# Fitting a minibinder to chemotaxis protein CheW

The surface that this binder covers on CheW, a chemotaxis protein from Planctomycetota, is built mostly from strands, with adjoining loops and a short stretch of helix. It mixes nonpolar side chains with charged ones and offers exposed backbone for hydrogen bonding. The 65-residue minibinder meets it with two helices and the loop between them.

Target sequence: MQAVLEQKRKSDISTGSSHEGKYLTFVLCGEEYGIEILKVREIIGIMNITPVPQTPGHIKGVINLRGKVIPVIDLRSKFGFQEATHTKETCIIVVEVQHILTGVIVDTVSEVLDVNAEELEASPHFGNGVNTEMFLGMAKIKDKVKILLDIDKVLGTEDISAVESLAS

Starting binder: PSEEERMYDELVEFFNALIKKRRESKGGYIPSPEEEDLDEEDIEFREKPRAFHRALDELIELTNQ

This is the structural model for those sequences.
């Protein structure tokens, strides 16, 4: 078997329908997003967040979750959306990112969906400056588009360093 | 399907049922860990995902031994 053929097969596997699966969907500023369900540890209501100075603005601080100090990120702020007042639907999705528990604030959670290969589409904007490494792709379900996030990539290197220093 | 696949499917179904029931009965409200005076249903919904996830992690750990 030629090495070139095997390398192309590995590349196809890494770019193919590897993003099928089950996603927790949620809303930010009227648009739906999804995170792989295996990354989600729990979903909790908004609680008091202790601010920590000299962190990026989207790192809102820490919470004490059953004795663990967990950093909390505001995804609206991370994505540059307009700030919103927390509502009764505002919640924190607790995810594990690179072995660190991190809370992410979202406007509301929507549902868990099974995304098939037929529903997957490529990201709509390559090459206009949009950083595609934080997106797994898009899912089109019932004529609605949901943006699938790679939660491990949504936190950049600077965010990972800050989160590691805050976590206990 | 493998036992791991069934466990993941059960977790997915549990989260989806939790979210759906809260949306239908509580207007999408999910209580914070700090809330007191929760009724029995609210306590159950708060504790079940944690217990389930813990059990799934233990099963995965045993399978990897």
């Amino acid at each position: 078997m030629q090495a070139v053929l095997e390398q192309k097969r590995k590349s196809d596997i890494s770019t193919g329908s590897s993003h099928e699966g089950k996603y927790l969907t949620f809303v930010l500023c009227g648009e739906e997003y999804g995170i792989e369900i295996l990354k989600v540890r729990e979903i909790i209501g908004i609680m008091n967040i202790t601010p920590v100075p000299q962190t990026p603005g989207h790192i809102k601080g820490v919470i004490n979750l059953r004795g663990k100090v967990i950093p909390v990120i505001d995804l609206r702020s991370k994505f540059g959306f307009q700030e919103a007042t927390h509502t009764k639907e505002t919640c924190i999705i607790v995810v594990e990112v690179q072995h660190i528990l991190t809370g992410v604030i979202v406007d509301t959670v929507s549902e868990v969906l099974d995304v098939n290969a037929e529903e997957l589409e490529a990201s709509p904007h390559f090459g206009n400056g949009v950083n595609t490494e934080m997106f797994l792709g898009m899912a089109k379900i019932k004529d609605k588009v949901k943006i699938l996030l790679d939660i491990d990539k949504v936190l950049g290197t600077e965010d990972i360093s800050a989160v590691e220093s805050l976590a206990s | 399907p493998s036992e791991e696949e069934r466990m993941y499917d059960e977790l997915v179904e549990f989260f989806n049922a939790l979210i759906k029931k809260r949306r239908e009965s509580k207007g999408g409200y999910i209580p914070s860990p700090e809330e007191e005076d929760l009724d029995e249903e609210d306590i159950e919904f708060r504790e079940k995902p944690r217990a389930f996830h813990r059990a799934l992690d233990e099963l995965i750990e045993l399978t990897n031994q």

All structures and binding outcomes described here are computational estimates, and none has been measured.

## 1. Proline 33 to valine

Is changing the binder's proline 33 to valine harmful or helpful? Neither, the prediction suggests, so proline stays.

Pro33 sits in the binder's loop, against the target's Ile44, Met47 and Leu65. Valine touches the same residues, and this nonpolar patch seems equally content with either compact side chain.

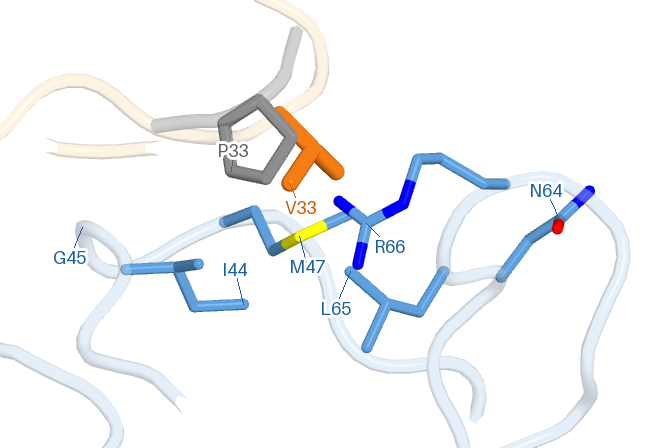
Proline 33 to valine, with the old side chain in gray, the new one in orange, and target residues including Ile44, Met47 and Leu65 in blue. Only one of the repeated predictions is pictured each time, with dashes for its possible hydrogen bonds; a bond that most other predictions lack is treated as absent in the text.

## 2. Tyrosine 8 to leucine

Is predicted binding lower or higher after mutating tyrosine 8 to leucine? Higher, and this variant becomes the best design so far.

In the binder's first helix, Tyr8 rests on the target's Leu38, whereas leucine lies against the target's Lys22. Elsewhere, binder Arg46 gains a contact with target Glu42. Leucine may suit the hydrocarbon stem of the lysine, though the benefit could also come from adjustments across the interface.

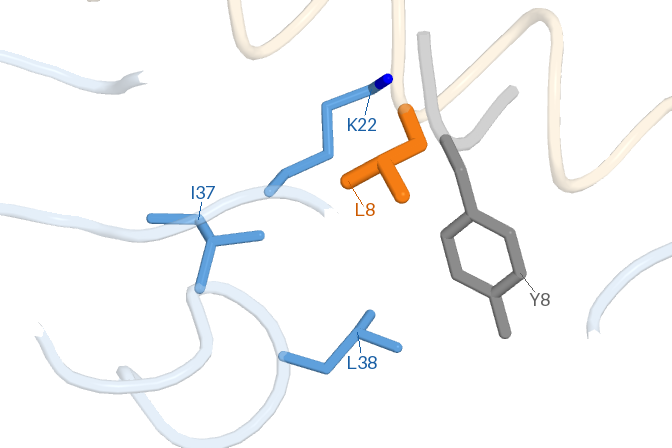
Tyrosine 8 to leucine near target Lys22, Ile37 and Leu38, with the old binder laid onto the new pose.

## 3. Arginine 50 to asparagine

Compare the arginine 50 to asparagine variant with the best design so far: which is predicted to bind more tightly? The best design so far, which keeps its arginine.

From the second helix, Arg50 forms a salt bridge with the target's Glu42 and lies against the target's Arg66, despite their like charges. With asparagine, the binder cannot be placed reliably, so there are no new contacts to inspect. A short, neutral side chain would give up both reach and the salt bridge, which plausibly explains the loss.

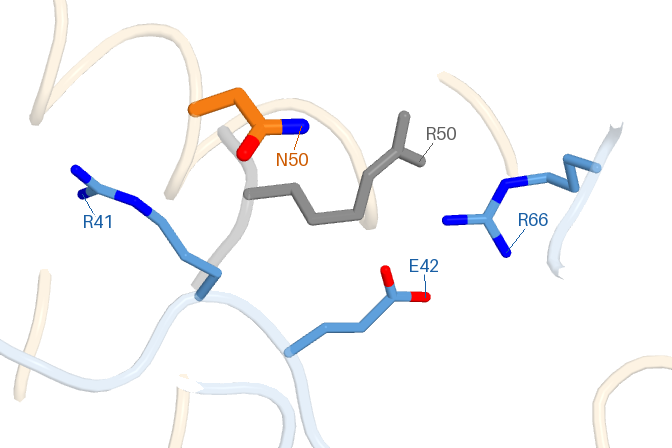
Arginine 50 to asparagine, with target Arg41, Glu42 and Arg66.

## 4. Histidine 53 to phenylalanine

Does changing histidine 53 to phenylalanine give tighter binding than the best design so far? Yes, it is predicted to, and Phe53 is carried forward with Leu8.

His53, in the second helix, touches the target's Leu38 and Arg41 and hydrogen-bonds to Arg41 and the Val40 backbone. Phenylalanine gives up those bonds and lies along the target from Val40 through Ile43.

The binder also shifts. Its Phe15, Ser32 and Ile60 gain contacts with target Leu24, Gly45 and Leu38, respectively, while its Ile30, Phe45 and Arg46 leave target Cys91, Ile43 and Glu42. The improvement may reflect this new seating as much as the ring itself.

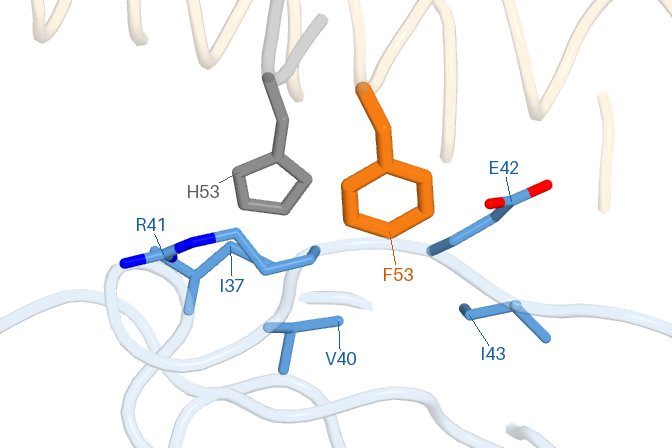
Histidine 53 to phenylalanine beside target Val40 through Ile43, with the old binder laid onto the new pose.

## 5. Glutamate 5 to histidine

Does mutating glutamate 5 to histidine help or harm? Apparently neither, as computed binding is about the same. Glutamate stays.

Neither side chain makes a lasting contact with CheW from this spot early in the first helix, so losing the negative charge probably matters little to the interface.

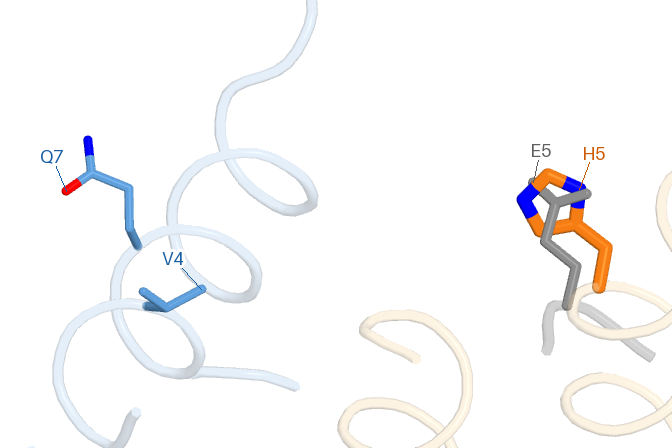
Glutamate 5 to histidine, with target Val4 and Gln7.

## 6. Proline 33 to tyrosine

Is modelled binding lower or higher after changing proline 33 to tyrosine? Lower, so the mutation is dropped.

Tyrosine keeps the contacts with target Ile44 and Leu65 and adds hydrogen bonds to target Glu42 and Arg66, but loses Met47. Binder Ser32 also leaves target Gly45, while binder Ile30 regains target Cys91. Since valine is tolerated here, the likely difficulty is fitting a large ring into the loop's position. Hydrogen bonds to charged groups that water already serves well may offer little compensation.

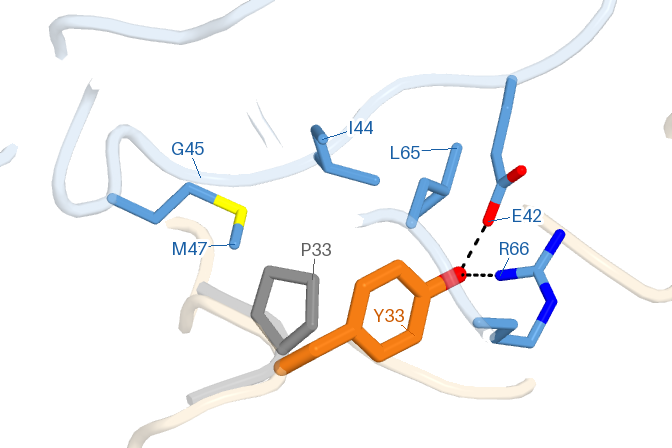
Proline 33 to tyrosine among target Glu42, Ile44, Met47, Leu65 and Arg66.

## 7. Proline 49 to leucine

Set the proline 49 to leucine variant beside the best design so far: which binds CheW more tightly? The variant, by a large predicted margin. Leu49 joins Leu8 and Phe53.

Pro49, in the second helix, has no stable contact with the target. Leucine reaches the target's Ile43, and binder Phe15 and Ile30 pick up target Glu111 and Cys91, respectively. Covering an isoleucine with another nonpolar side chain is generally favorable. Leucine also supplies the backbone amide hydrogen that proline lacks, which may steady the helix, but this variant cannot separate the two effects.

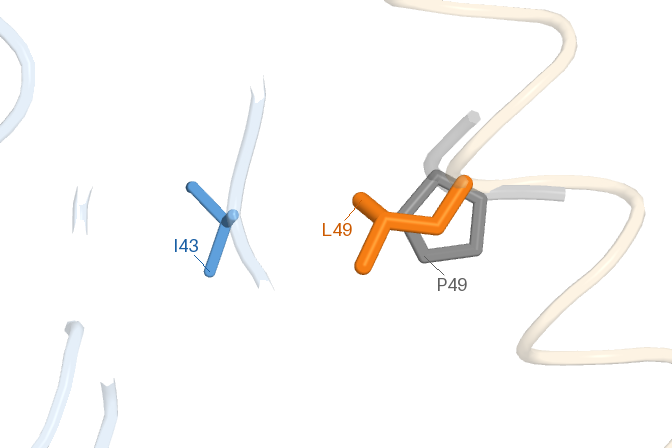
Proline 49 to leucine beside target Ile43.

## 8. Isoleucine 30 to methionine

Does the isoleucine 30 to methionine variant hold CheW more tightly than the best design so far? No, predicted binding is essentially unchanged, and isoleucine remains.

In the loop, Ile30 nestles against the target's Ile44, Gly45 and Cys91. Methionine keeps these, reaches target Ile43 and forms a hydrogen bond between its backbone and that of target Lys88. The contacts do not explain why these additions bring no gain.

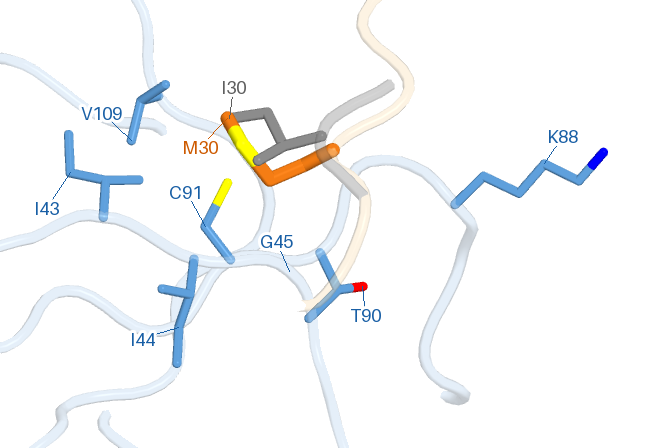
Isoleucine 30 to methionine among target Ile43, Ile44, Gly45, Lys88 and Cys91.

## 9. Tyrosine 29 to alanine

Is trimming tyrosine 29 to alanine harmful or helpful? Neither, by the computed result, so tyrosine is retained.

Both residues touch the target's Lys88 from the binder's loop. Since a methyl group does about as well as the whole aromatic side chain, the ring appears to contribute little.

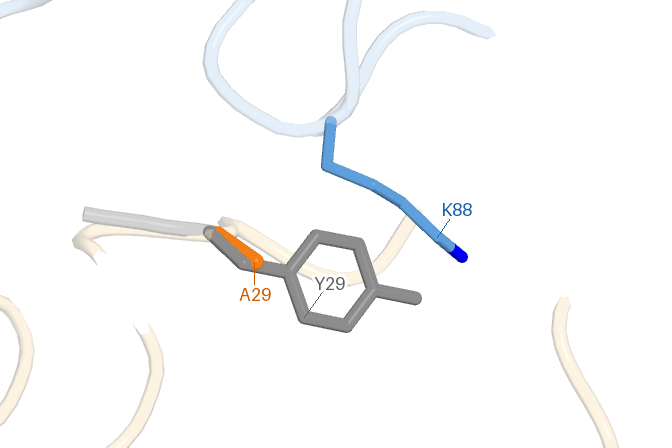
Tyrosine 29 to alanine beside target Lys88.

## 10. Phenylalanine 15 to arginine

Does expected binding fall or rise after mutating phenylalanine 15 to arginine? It falls, and Phe15 is kept.

From the first helix, Phe15 lies against the target's Leu24, Ile43, Glu111 and Val112. Arginine retains only Val112 of these and hydrogen-bonds to the target's Ser110 backbone. Binder Arg23 loses its own bond to that backbone, and binder Leu49 leaves Ile43, although the backbone of binder Gly28 gains a bond to target Glu89. A charge probably sits poorly in this largely nonpolar patch and disturbs the neighboring packing.

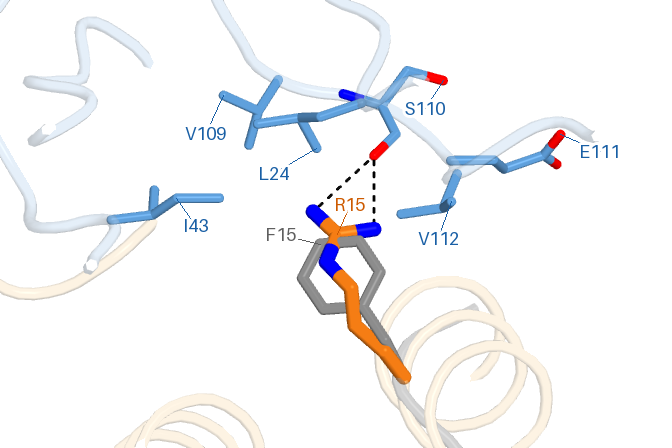
Phenylalanine 15 to arginine among target Leu24, Ile43, Ser110, Glu111 and Val112.

## 11. Isoleucine 19 to leucine

Which binds more tightly, the isoleucine 19 to leucine variant or the best design so far? Neither, as they look equivalent in the prediction. Isoleucine stays.

Ile19, in the first helix, only grazes the target's Ser110, and leucine brushes Val109 and Ser110 just as lightly. With so little contact, the branching of the side chain seems unimportant.

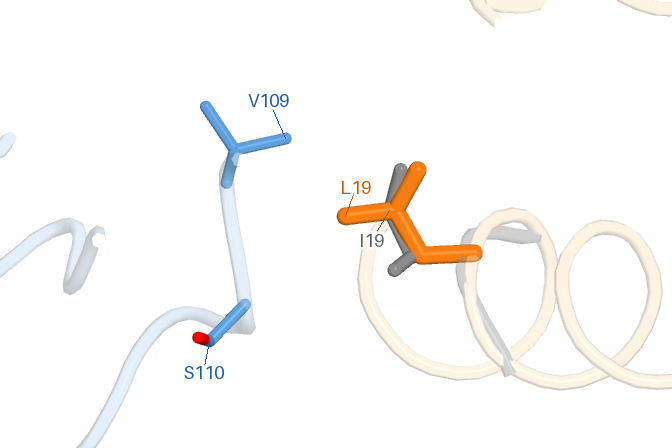
Isoleucine 19 to leucine near target Val109 and Ser110.

## 12. Phenylalanine 15 to leucine

Does changing phenylalanine 15 to leucine tighten binding relative to the best design so far? No, modelled binding is much the same, and phenylalanine remains.

Leucine trades the ring's broad contact for a light touch on target Val112, while binder Arg23 moves its hydrogen bond from the target's Ser110 backbone to that of Val109. Both leucine and arginine lose packing here, yet only arginine fares worse. That points to charge as the likelier problem.

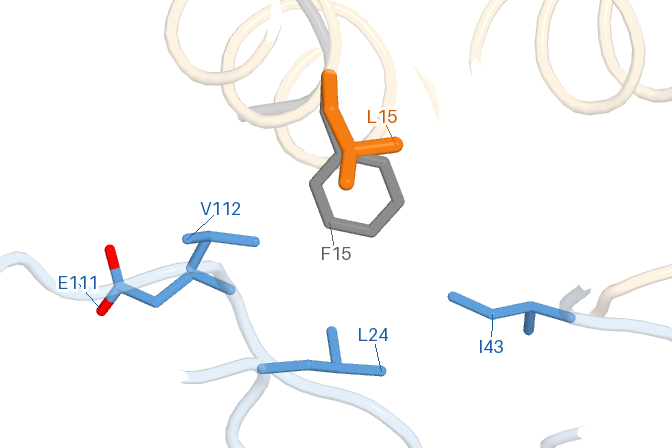
Phenylalanine 15 to leucine, with target Leu24, Ile43, Glu111 and Val112.

## 13. Isoleucine 19 to alanine

Is shortening isoleucine 19 to alanine helpful or harmful? Neither, according to the prediction, so the mutation is not adopted.

Alanine skims the target's Ser110 much as isoleucine does. Taken with the leucine variant, this suggests that bulk at position 19 adds little in the present pose.

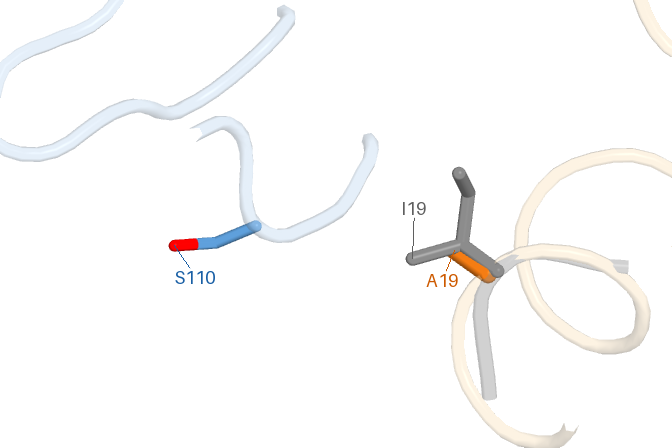
Isoleucine 19 to alanine near target Ser110.

## 14. Phenylalanine 53 to asparagine

Is computed binding lower or higher after mutating phenylalanine 53 to asparagine? It is essentially the same, and Phe53 stays.

In place of the ring's contacts along target Val40 through Ile43, asparagine touches Glu42 and hydrogen-bonds to the Ile43 backbone. Binder Leu8 and Leu56 gain target Ile37 and Val40, respectively, binder Asp57 forms a salt bridge with target Arg41, and binder Asp9 escapes the like charge of target Asp114. Against this, binder Ile30 loses target Ile44, and binder Pro31 loses its backbone bond to target Gly45. These changes may roughly cancel, so an aromatic ring does not appear essential.

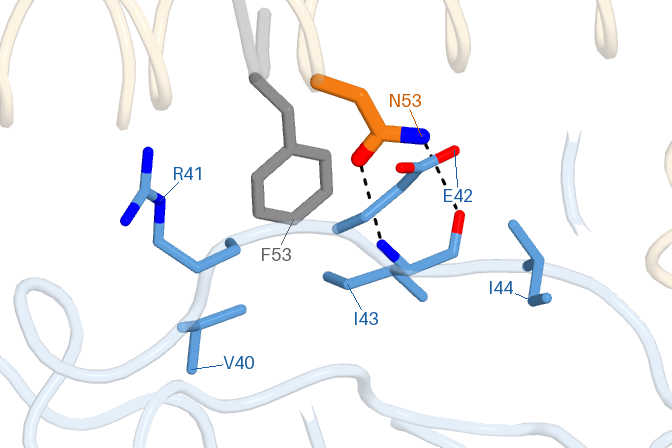
Phenylalanine 53 to asparagine beside target Val40 through Ile44.

## 15. Glutamate 34 to glycine

Compare the glutamate 34 to glycine variant with the best design so far: which is expected to bind more tightly? Neither has the edge, and glutamate is kept.

Glu34 leans on the target's Met47 from the loop, while glycine makes no persistent contact. Binder Ser32 also loses Met47, and the backbone of binder Gly28 gains a hydrogen bond to target Glu89. Either these methionine contacts are worth little or the new bond offsets them.

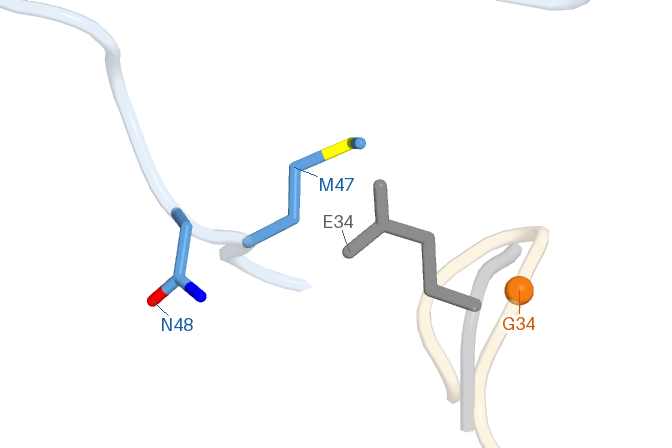
Glutamate 34 to glycine near target Met47 and Asn48.

## 16. Valine 12 to threonine

Does the valine 12 to threonine variant bind more tightly than the best design so far? No, predicted binding hardly changes, so valine remains.

In the first helix, both side chains sit against the target's Lys22 and Val112. Threonine has nearly the shape of valine, with a hydroxyl replacing a methyl, which probably explains the tolerance.

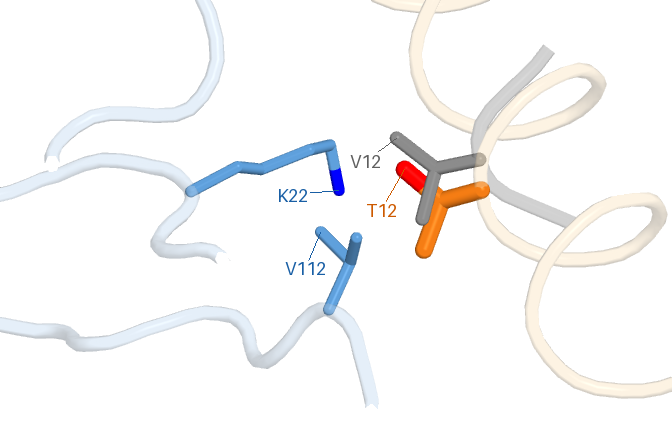
Valine 12 to threonine beside target Lys22 and Val112.

## What CheW wants from a binder

The best design overall carries tyrosine 8 to leucine, histidine 53 to phenylalanine and proline 49 to leucine. It is predicted to bind far better than the starting design, and its interface is modelled with confidence.

Final binder: PSEEERMLDELVEFFNALIKKRRESKGGYIPSPEEEDLDEEDIEFREKLRAFFRALDELIELTNQ

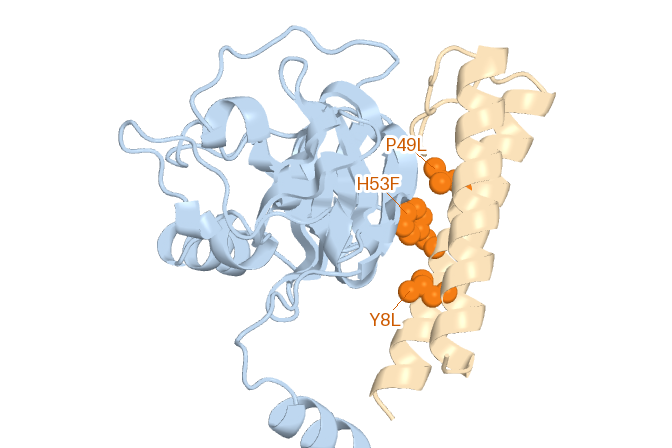
The whole final complex, with the target in pale blue, the binder in pale orange and the side chains that differ from the start as orange spheres.

The predictions favor nonpolar cover around the target's Ile43, where binder positions 15, 49 and 53 converge. Leucine in place of proline at 49 gives the largest gain. Position 15 accepts phenylalanine or leucine. At 53, phenylalanine improves on histidine, and asparagine matches phenylalanine in the later design; both reach Ile43, by packing or by a bond to its backbone.

Around this center, the predictions prefer leucine to tyrosine at binder position 8, arginine to asparagine at 50, and a compact residue at 33 against target Ile44, Met47 and Leu65. Either isoleucine or methionine serves at 30. Binder Asn16, Arg23 and Pro31 hydrogen-bond to the target's backbone, and binder Asp9 pairs with target Lys22, though no variant isolates their worth. Positions 5, 12, 19, 29 and 34 tolerate the mutations tried.

The predictions argue against arginine in the nonpolar patch at 15, a bulky tyrosine at 33, and proline within the helix at 49. On this surface, a new hydrogen bond is no guarantee of tighter predicted binding.